Mutating a minibinder against a DinB family protein

The starting design is a 63-residue minibinder that rests its first helix, a strand and a loop against a DinB family protein from Ignavibacteria. Every structure and binding outcome here comes from computation, and none has been measured.

Target sequence: MKRNESLAEEYYSTIFGDPWYGSSVKNILEVVTKNNSKVKIAPNTHSIEEILLHMWSWTEEVNSRLCGGLPKEPVMDDWPKLSDFQKLSWAELKKQFFNESKSIINTIRNFPEERLDETVGIERNAPLGTGISFASMISGLIQHNVYHAAQISLLNKCI

Starting binder: MKKKYSVLENVLARRKMREKFPGVSYPEAYFASYDEETKTSLYLVLGYDRKGNLIESDYFRFS

A model of the two together, with the target as the first chain:
């Protein structure tokens, strides 16, 4: 199996599959209600809704970089403002994240294997994600999704 | 609602561009105008191939 295909399968397993270490992001989000998604357990914490927006934001930015876009601050911001997304229901927000996840998995499956060790954006003077390889950026995004999914799971049990 | 740039509409416009033109590798979206008569926001989307060539452009509307 080519390296890009292995990364895509790992990504798919994390979001939609049955990973050996725990629940997929899809299964974790499935048990989060609309009301629970909005709760902040302390004044300086993020709600589940805000964490999912953060995950979507970086998935969208990394997908753009893989497709040839200039590395930059995400269009949706690092931590998206709720006012920018208030038209989306909780169900619609989950759907948007899953659609972006399917899109980036497809991008990775079609990514030229020989380019995986190329450095992202060093010649483009981008402030974020520069100085690492495409392979490391993809692995880091997979880790980012697992990291925040674990936060979401714990928050949902505490609410 | 104020007639200003919407981050959500930017993201959706770029997605619509890729769906309409499969040859577009990365789209870039720009708020163009708001039409009071139709209550719609207009976005210009520029579609580039992987080599950075502009190969498509289109407009997408949201209300």
């Amino acid at each position: 199996m080519k390296r890009n295909e292995s990364l895509a399968e790992e990504y798919y397993s994390t979001i939609f599959g049955d990973p050996w270490y725990g629940s997929s992001v899809k299964n974790i989000l499935e048990v989060v209600t609309k009301n629970n998604s909005k709760v902040k357990i302390a004044p300086n914490t993020h709600s589940i809704e805000e964490i999912l927006l953060h995950m979507w934001s970086w998935t969208e930015e990394v997908n753009s970089r893989l497709c040839g876009g200039l590395p930059k601050e995400p269009v949706m911001d690092d931590w998206p403002k709720l006012s920018d997304f208030q038209k989306l229901s909780w169900a619609e927000l989950k759907k948007q994240f899953f659609n972006e996840s399917k899109s980036i998995i497809n991008t990775i499956r079609n990514f030229p294997e020989e380019r995986l060790d190329e450095t992202v954006g060093i010649e483009r003077n981008a402030p974020l994600g520069t100085g690492i390889s495409f392979a490391s950026m993809i692995s880091g995004l997979i880790q980012h999704n697992v990291y925040h999914a674990a936060q979401i799971s714990l928050l949902n049990k505490c609410i | 609602m104020k007639k200003k740039y919407s981050v959500l509409e930017n993201v959706l416009a770029r997605r619509k561009m890729r769906e309409k033109f499969p040859g577009v590798s990365y789209p870039e979206a720009y708020f163009a105008s708001y039409d009071e008569e139709t209550k719609t926001s207009l976005y210009l989307v520029l579609g580039y191939d992987r080599k950075g060539n502009l190969i498509e452009s289109d407009y997408f509307r949201f209300s």

On the binder's helix, Val7, Leu8, Asn10 and Val11 cover a largely nonpolar patch formed by target Trp56, Val75, Met76, Asp84, Phe85 and Leu88. Binder Arg14 pairs with target Glu60, while binder Arg15 reaches Gln96 and Glu100. The strand's Ser25 and Tyr26 and the loop's Arg50 meet the target stretch from Leu66 to Gly69. All mutations are made in the binder, each time on the running best.

1. Would E9L likely compromise the binder's hold on the target? Yes, the predicted hold weakens. Glu9, on the first helix, only grazes target Lys87, and leucine finds no lasting partner. Losing a loose attraction between opposite charges may be the cost.

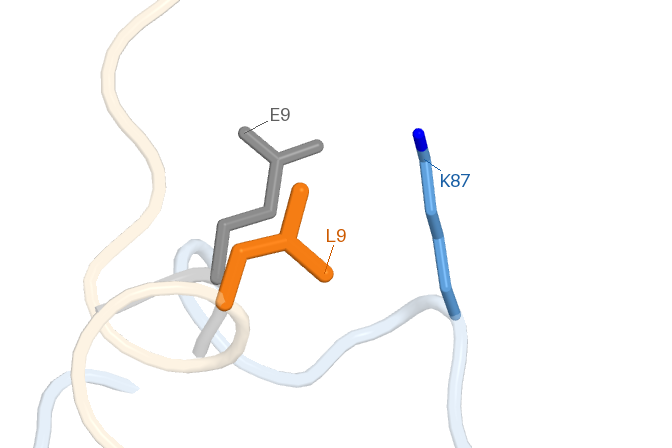
E9L near target Lys87, with the old side chain gray, the new one orange and the target's residues blue. These views use one predicted model apiece and draw its polar contacts as dashes; the text goes by what most predictions agree on, which may be fewer bonds.

2. Is the design with N10Q and S25D an improvement or a regression? A large regression in predicted binding. Gln10 lies against target Val75 just as Asn10 does. On the first strand, Asp25 loses serine's hydrogen bond to the backbone of target Cys67. That is a plausible cause, but the two mutations cannot be judged separately.

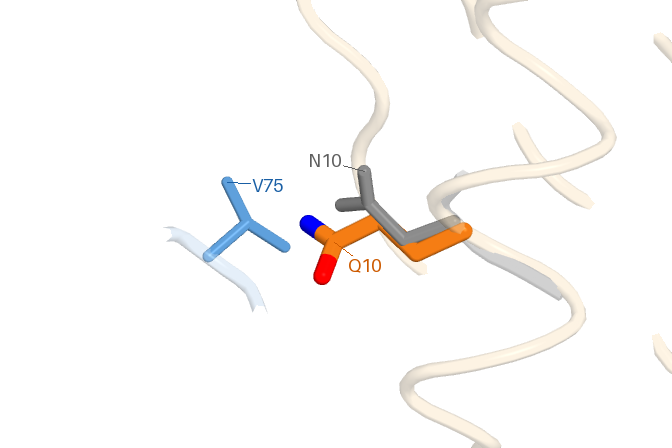
N10Q beside target Val75.

3. Which binds more strongly, V7L or the running best? The running best, by a wide predicted margin. Leucine keeps valine's contacts with target Val75, Met76, Asp84 and Phe85, but binder Asn10 comes away from Val75. New hydrogen bonds elsewhere do not compensate. The larger side chain may nudge the helix out of a snug fit.

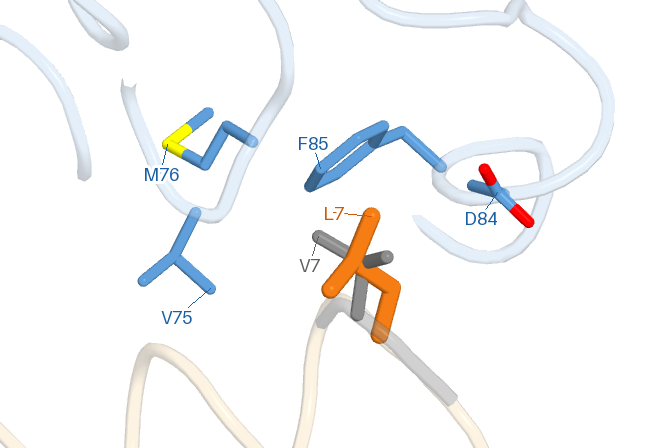
V7L among target Val75, Met76, Asp84 and Phe85.

4. What affinity change is expected for R14I? A large decrease, and the binder can no longer be placed reliably on the target. Arg14 extends from the helix to form a salt bridge with target Glu60. Isoleucine is short and uncharged, so it probably leaves that carboxylate without a partner.

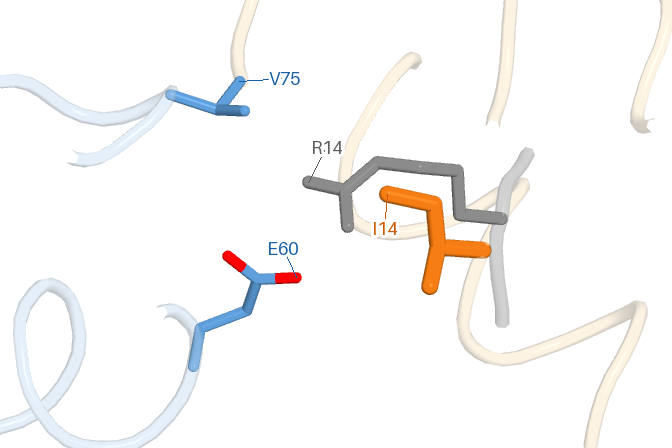
R14I with target Glu60 and Val75.

5. Is there any binding penalty from N10Q with R50H? Yes, a heavy one is predicted. Gln10 again stays on target Val75. In the loop, His50 merely brushes target Cys67 and lacks arginine's hydrogen bond to the Leu66 backbone. Histidine may be too short, although N10Q, never tested alone, could also contribute.

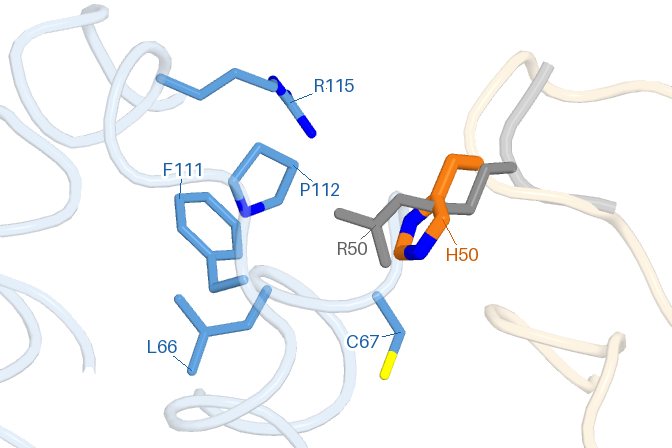
R50H with target Leu66, Cys67, Phe111, Pro112 and Arg115.

6. Would R15K likely loosen the binder's grip? No, the predicted grip tightens, and this design becomes the running best. On the helix, Arg15 has a hydrogen bond to target Gln96 and a salt bridge to Glu100, whereas Lys15 only skims Gln96 and Asn99. The positive charge remains, but the contacts do not explain the gain.

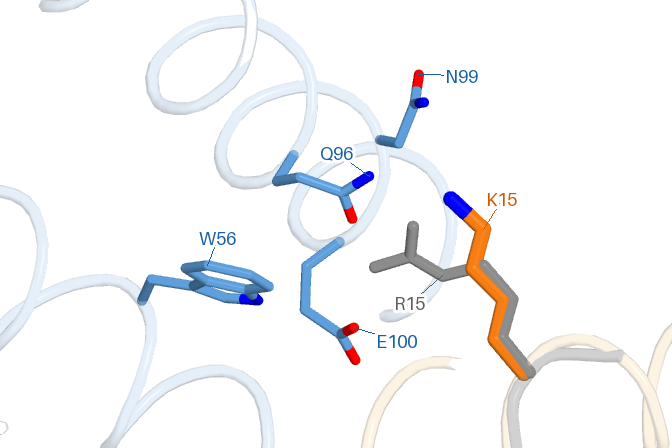
R15K with target Trp56, Gln96, Asn99 and Glu100.

7. Does K15D with R18E improve binding or set it back? The prediction is a severe setback, with no dependable binding arrangement. In the running best, Lys15 lightly touches target Gln96 and Asn99, and its helix neighbour Arg18 grazes Asn63, Cys67 and Ser103. Reversing both charges near target Glu100 may create repulsion, though neither mutation is isolated.

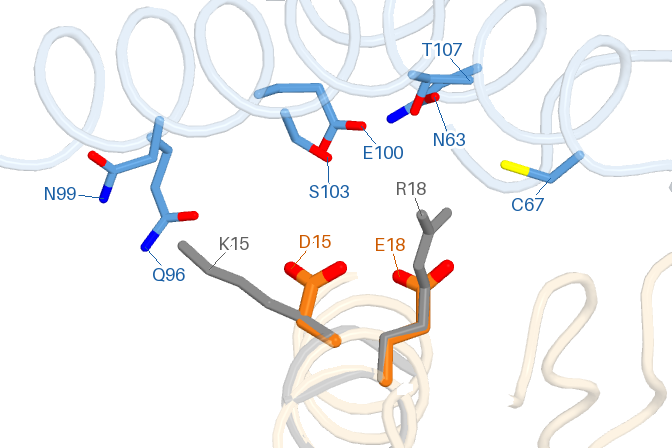
K15D and R18E, laid onto the earlier design's pose, with target Asn63, Cys67, Gln96, Asn99, Glu100 and Ser103.

8. How does Y5L rank against the running best? Far below it in predicted binding, and its position on the target becomes uncertain. Tyr5, in the loop before the helix, makes only glancing contact with target Val75, too little to explain the result. Its ring might help support the binder's own fold.

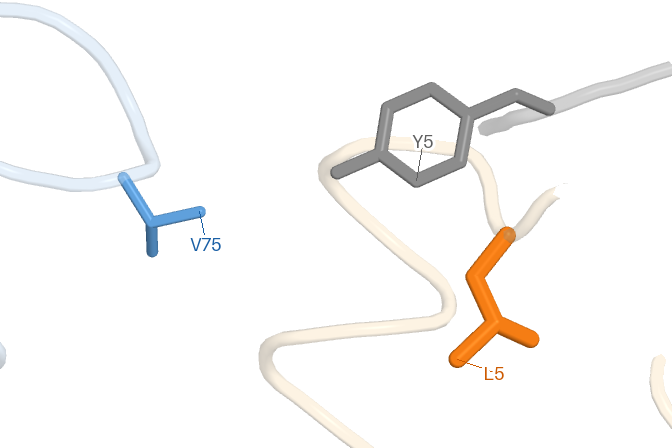
Y5L near target Val75.

9. What is the expected affinity change for R50Y? A decrease. In the running best, Arg50 donates a hydrogen bond to the target's Leu66 backbone, lies against Cys67 and pairs with Glu123, despite the like charge of Arg115 nearby. Tyr50 retains just a light touch on Cys67. Arginine's polar contacts seem to outweigh that repulsion.

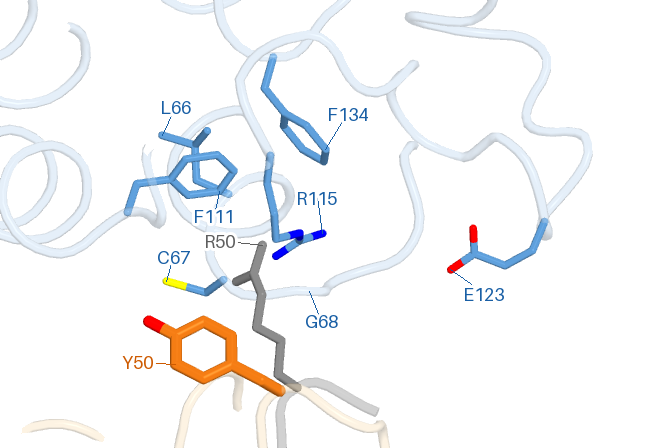
R50Y with target Leu66, Cys67, Phe111, Arg115 and Glu123.

10. Does E9N carry a binding penalty? Yes, the model predicts one. Asparagine, like leucine before it, loses glutamate's faint contact with target Lys87. Since both a polar and a nonpolar replacement fall short, the negative charge may be what counts.

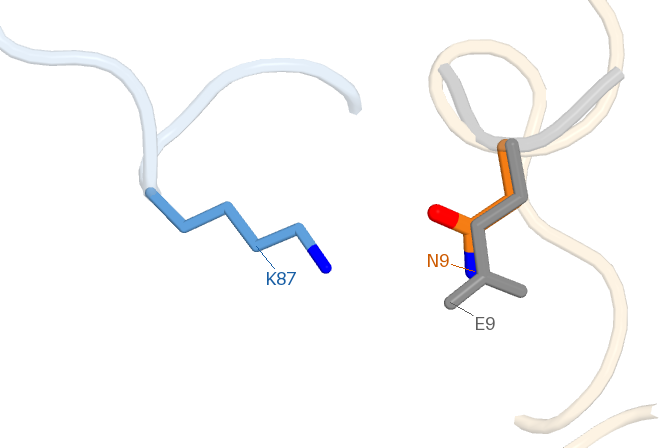
E9N near target Lys87.

11. Is L12F likely to weaken the hold on the target? No, the hold is predicted to strengthen, so Phe12 joins Lys15 in the running best. Leu12 scarcely reaches from the helix to target Gln96, while phenylalanine settles against it. The broad ring probably covers more surface, enough to offset binder Val7 slipping off target Val75.

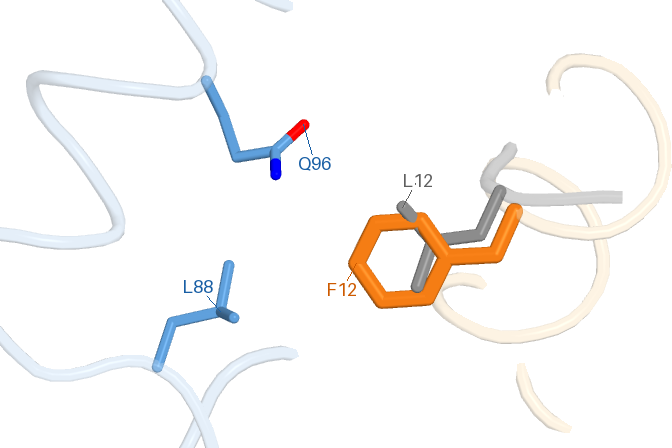
L12F with target Leu88 and Gln96.

12. For binding, is R14N a step forward or back? A step back, as modelled. Asn14 hardly reaches target Glu60, so the salt bridge disappears, and binder Val11 also loses touch with Glu60. Binder Val7 regains target Val75, without making up the difference. Together with R14I, this suggests that the position needs length and positive charge.

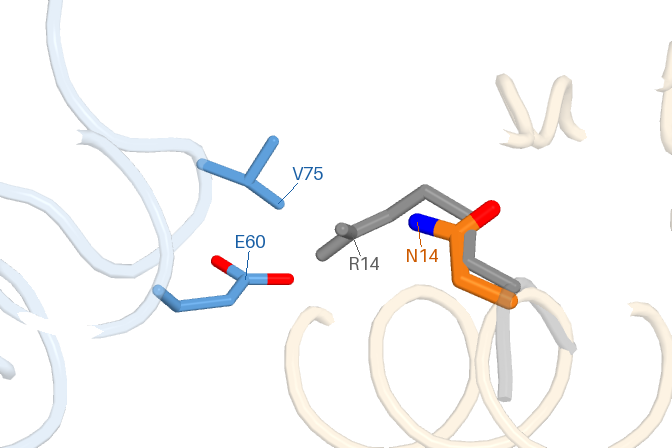
R14N with target Glu60 and Val75.

13. Which is the stronger binder, K4E or the running best? Neither; their predicted binding is about equal, and Lys4 stays. This loop position has no persistent target contact with either charge, which may explain its tolerance. A salt bridge appears between binder Arg50 and target Glu123 but brings no evident benefit.

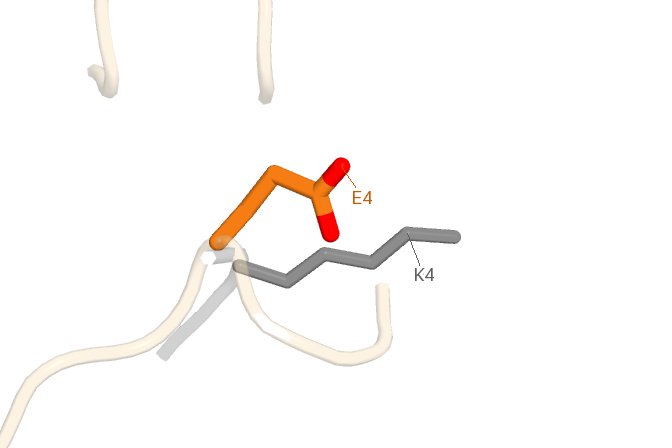
K4E, with no target residue close enough to be drawn.

14. What should L8H do to affinity? A steep drop is expected, and the model finds no convincing way to seat the binder. Leu8 presses from the helix onto target Phe85 and Leu88. Histidine's polar ring is probably a poor match for these greasy side chains, which offer it no good hydrogen-bond partner.

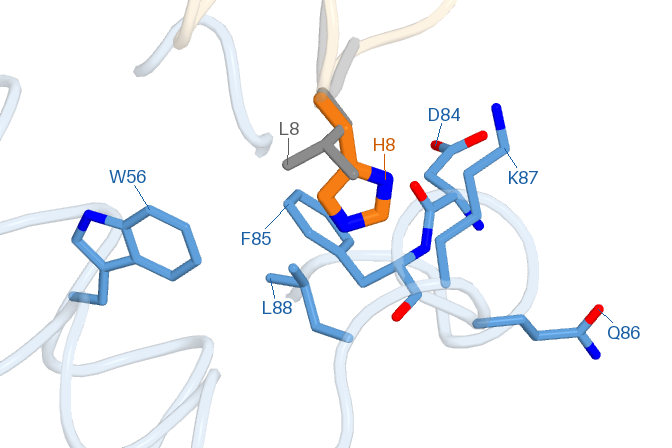
L8H, laid onto the earlier design's pose, with target Trp56, Asp84, Phe85, Lys87 and Leu88.

15. Any binding penalty from V7Y with R50Y? Yes, a large predicted penalty, and no trustworthy placement. In the running best, Val7 nestles against target Met76, Asp84 and Phe85, while Arg50 bonds to the Leu66 backbone and rests on Phe111. R50Y alone cost less on an earlier design, so crowding by Tyr7 may add to the loss, consistent with V7L.

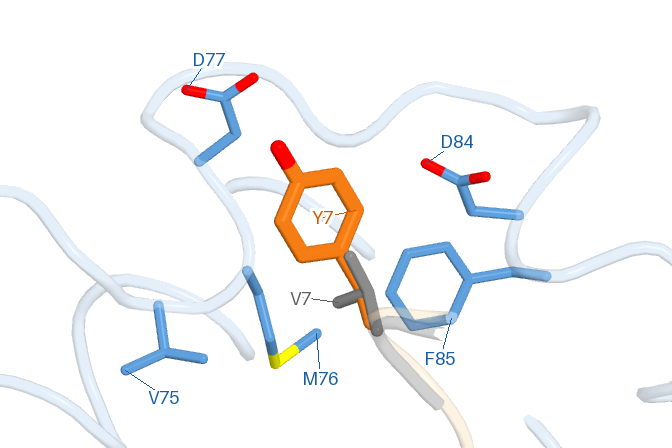
V7Y with target Val75, Met76, Asp77, Asp84 and Phe85.

16. Would E19K likely compromise the hold? Probably not; the predicted hold stays about the same, and Glu19 is kept. Although this position lies on the binding helix, neither glutamate nor lysine engages the target consistently, so the charge reversal seems to matter little.

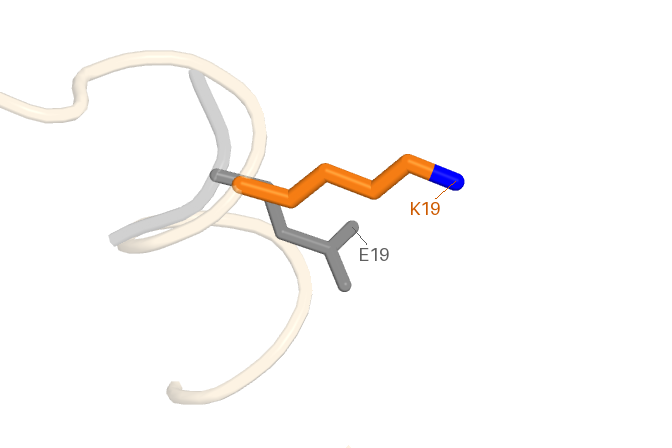
E19K, with no target residue near enough to be shown.

17. Is T40S with L46K an improvement or a regression? An improvement in predicted binding, and both mutations enter the running best. The two positions lie on the second strand and have no steady contact with the target before or after. Any effect is presumably indirect, perhaps through the binder's fold or surface charge, and neither mutation can be credited alone.

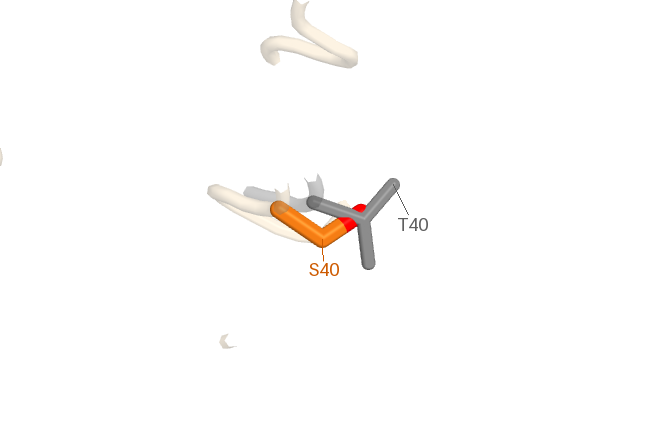
T40S, with no target residue close enough to be drawn.

18. Ranked against the running best, where does S25H fall? Far behind in predicted binding. His25 leans on target Cys67 but gives up serine's hydrogen bond to its backbone. Binder Tyr26 also loses a hydrogen bond to target Arg124, and binder Arg50 loses its bond to Leu66. The bulky ring probably pushes this part of the interface apart.

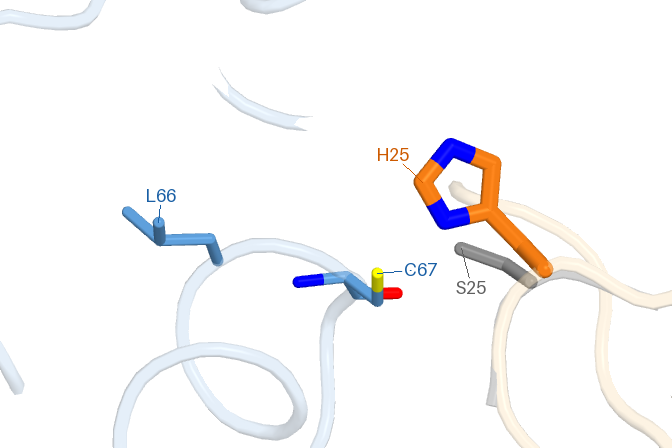
S25H with target Leu66 and Cys67.

The best design overall comes from step 17 and carries L12F, R15K, T40S and L46K. It is predicted to bind far better than the starting design, with a confidently modelled interface.

Final binder: MKKKYSVLENVFARKKMREKFPGVSYPEAYFASYDEETKSSLYLVKGYDRKGNLIESDYFRFS

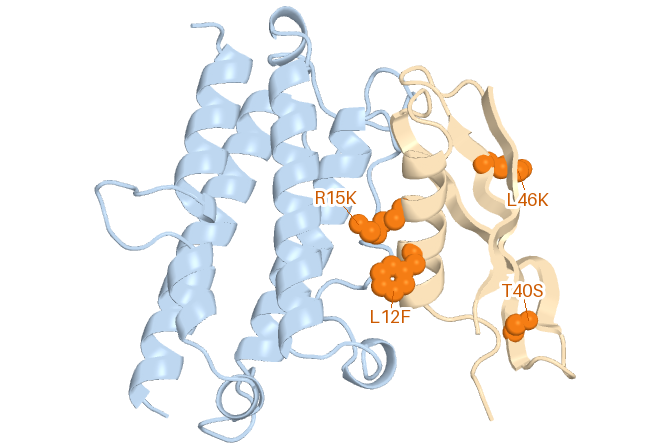
The whole final complex, with the target pale blue, the binder pale orange and the side chains that differ from the start as orange spheres.

Along the binder's helix, the predictions favor closely fitting nonpolar side chains: a small valine at position 7 against target Val75, Met76, Asp84 and Phe85, leucine at 8 against Phe85 and Leu88, and phenylalanine at 12 against Gln96. They also favor arginine at 14 to pair with target Glu60, lysine over arginine at 15, and keeping Glu9 and Tyr5 despite their light contacts. Binder Lys3, Asn10, Val11 and Tyr26 contribute contacts in the final model, but none is tested alone.

At the target's Leu66 and Cys67, the predictions favor hydrogen bonds to the backbone, supplied by a small serine at binder position 25 and a long arginine at 50. Away from the target, Ser40 and Lys46 are favored as a pair, while positions 4 and 19 tolerate charge reversal. The changes to avoid, according to the predictions, are added bulk at 7 or 25, a polar ring at 8, loss of arginine at 14 or 50, and acidic residues at 15 and 18 together.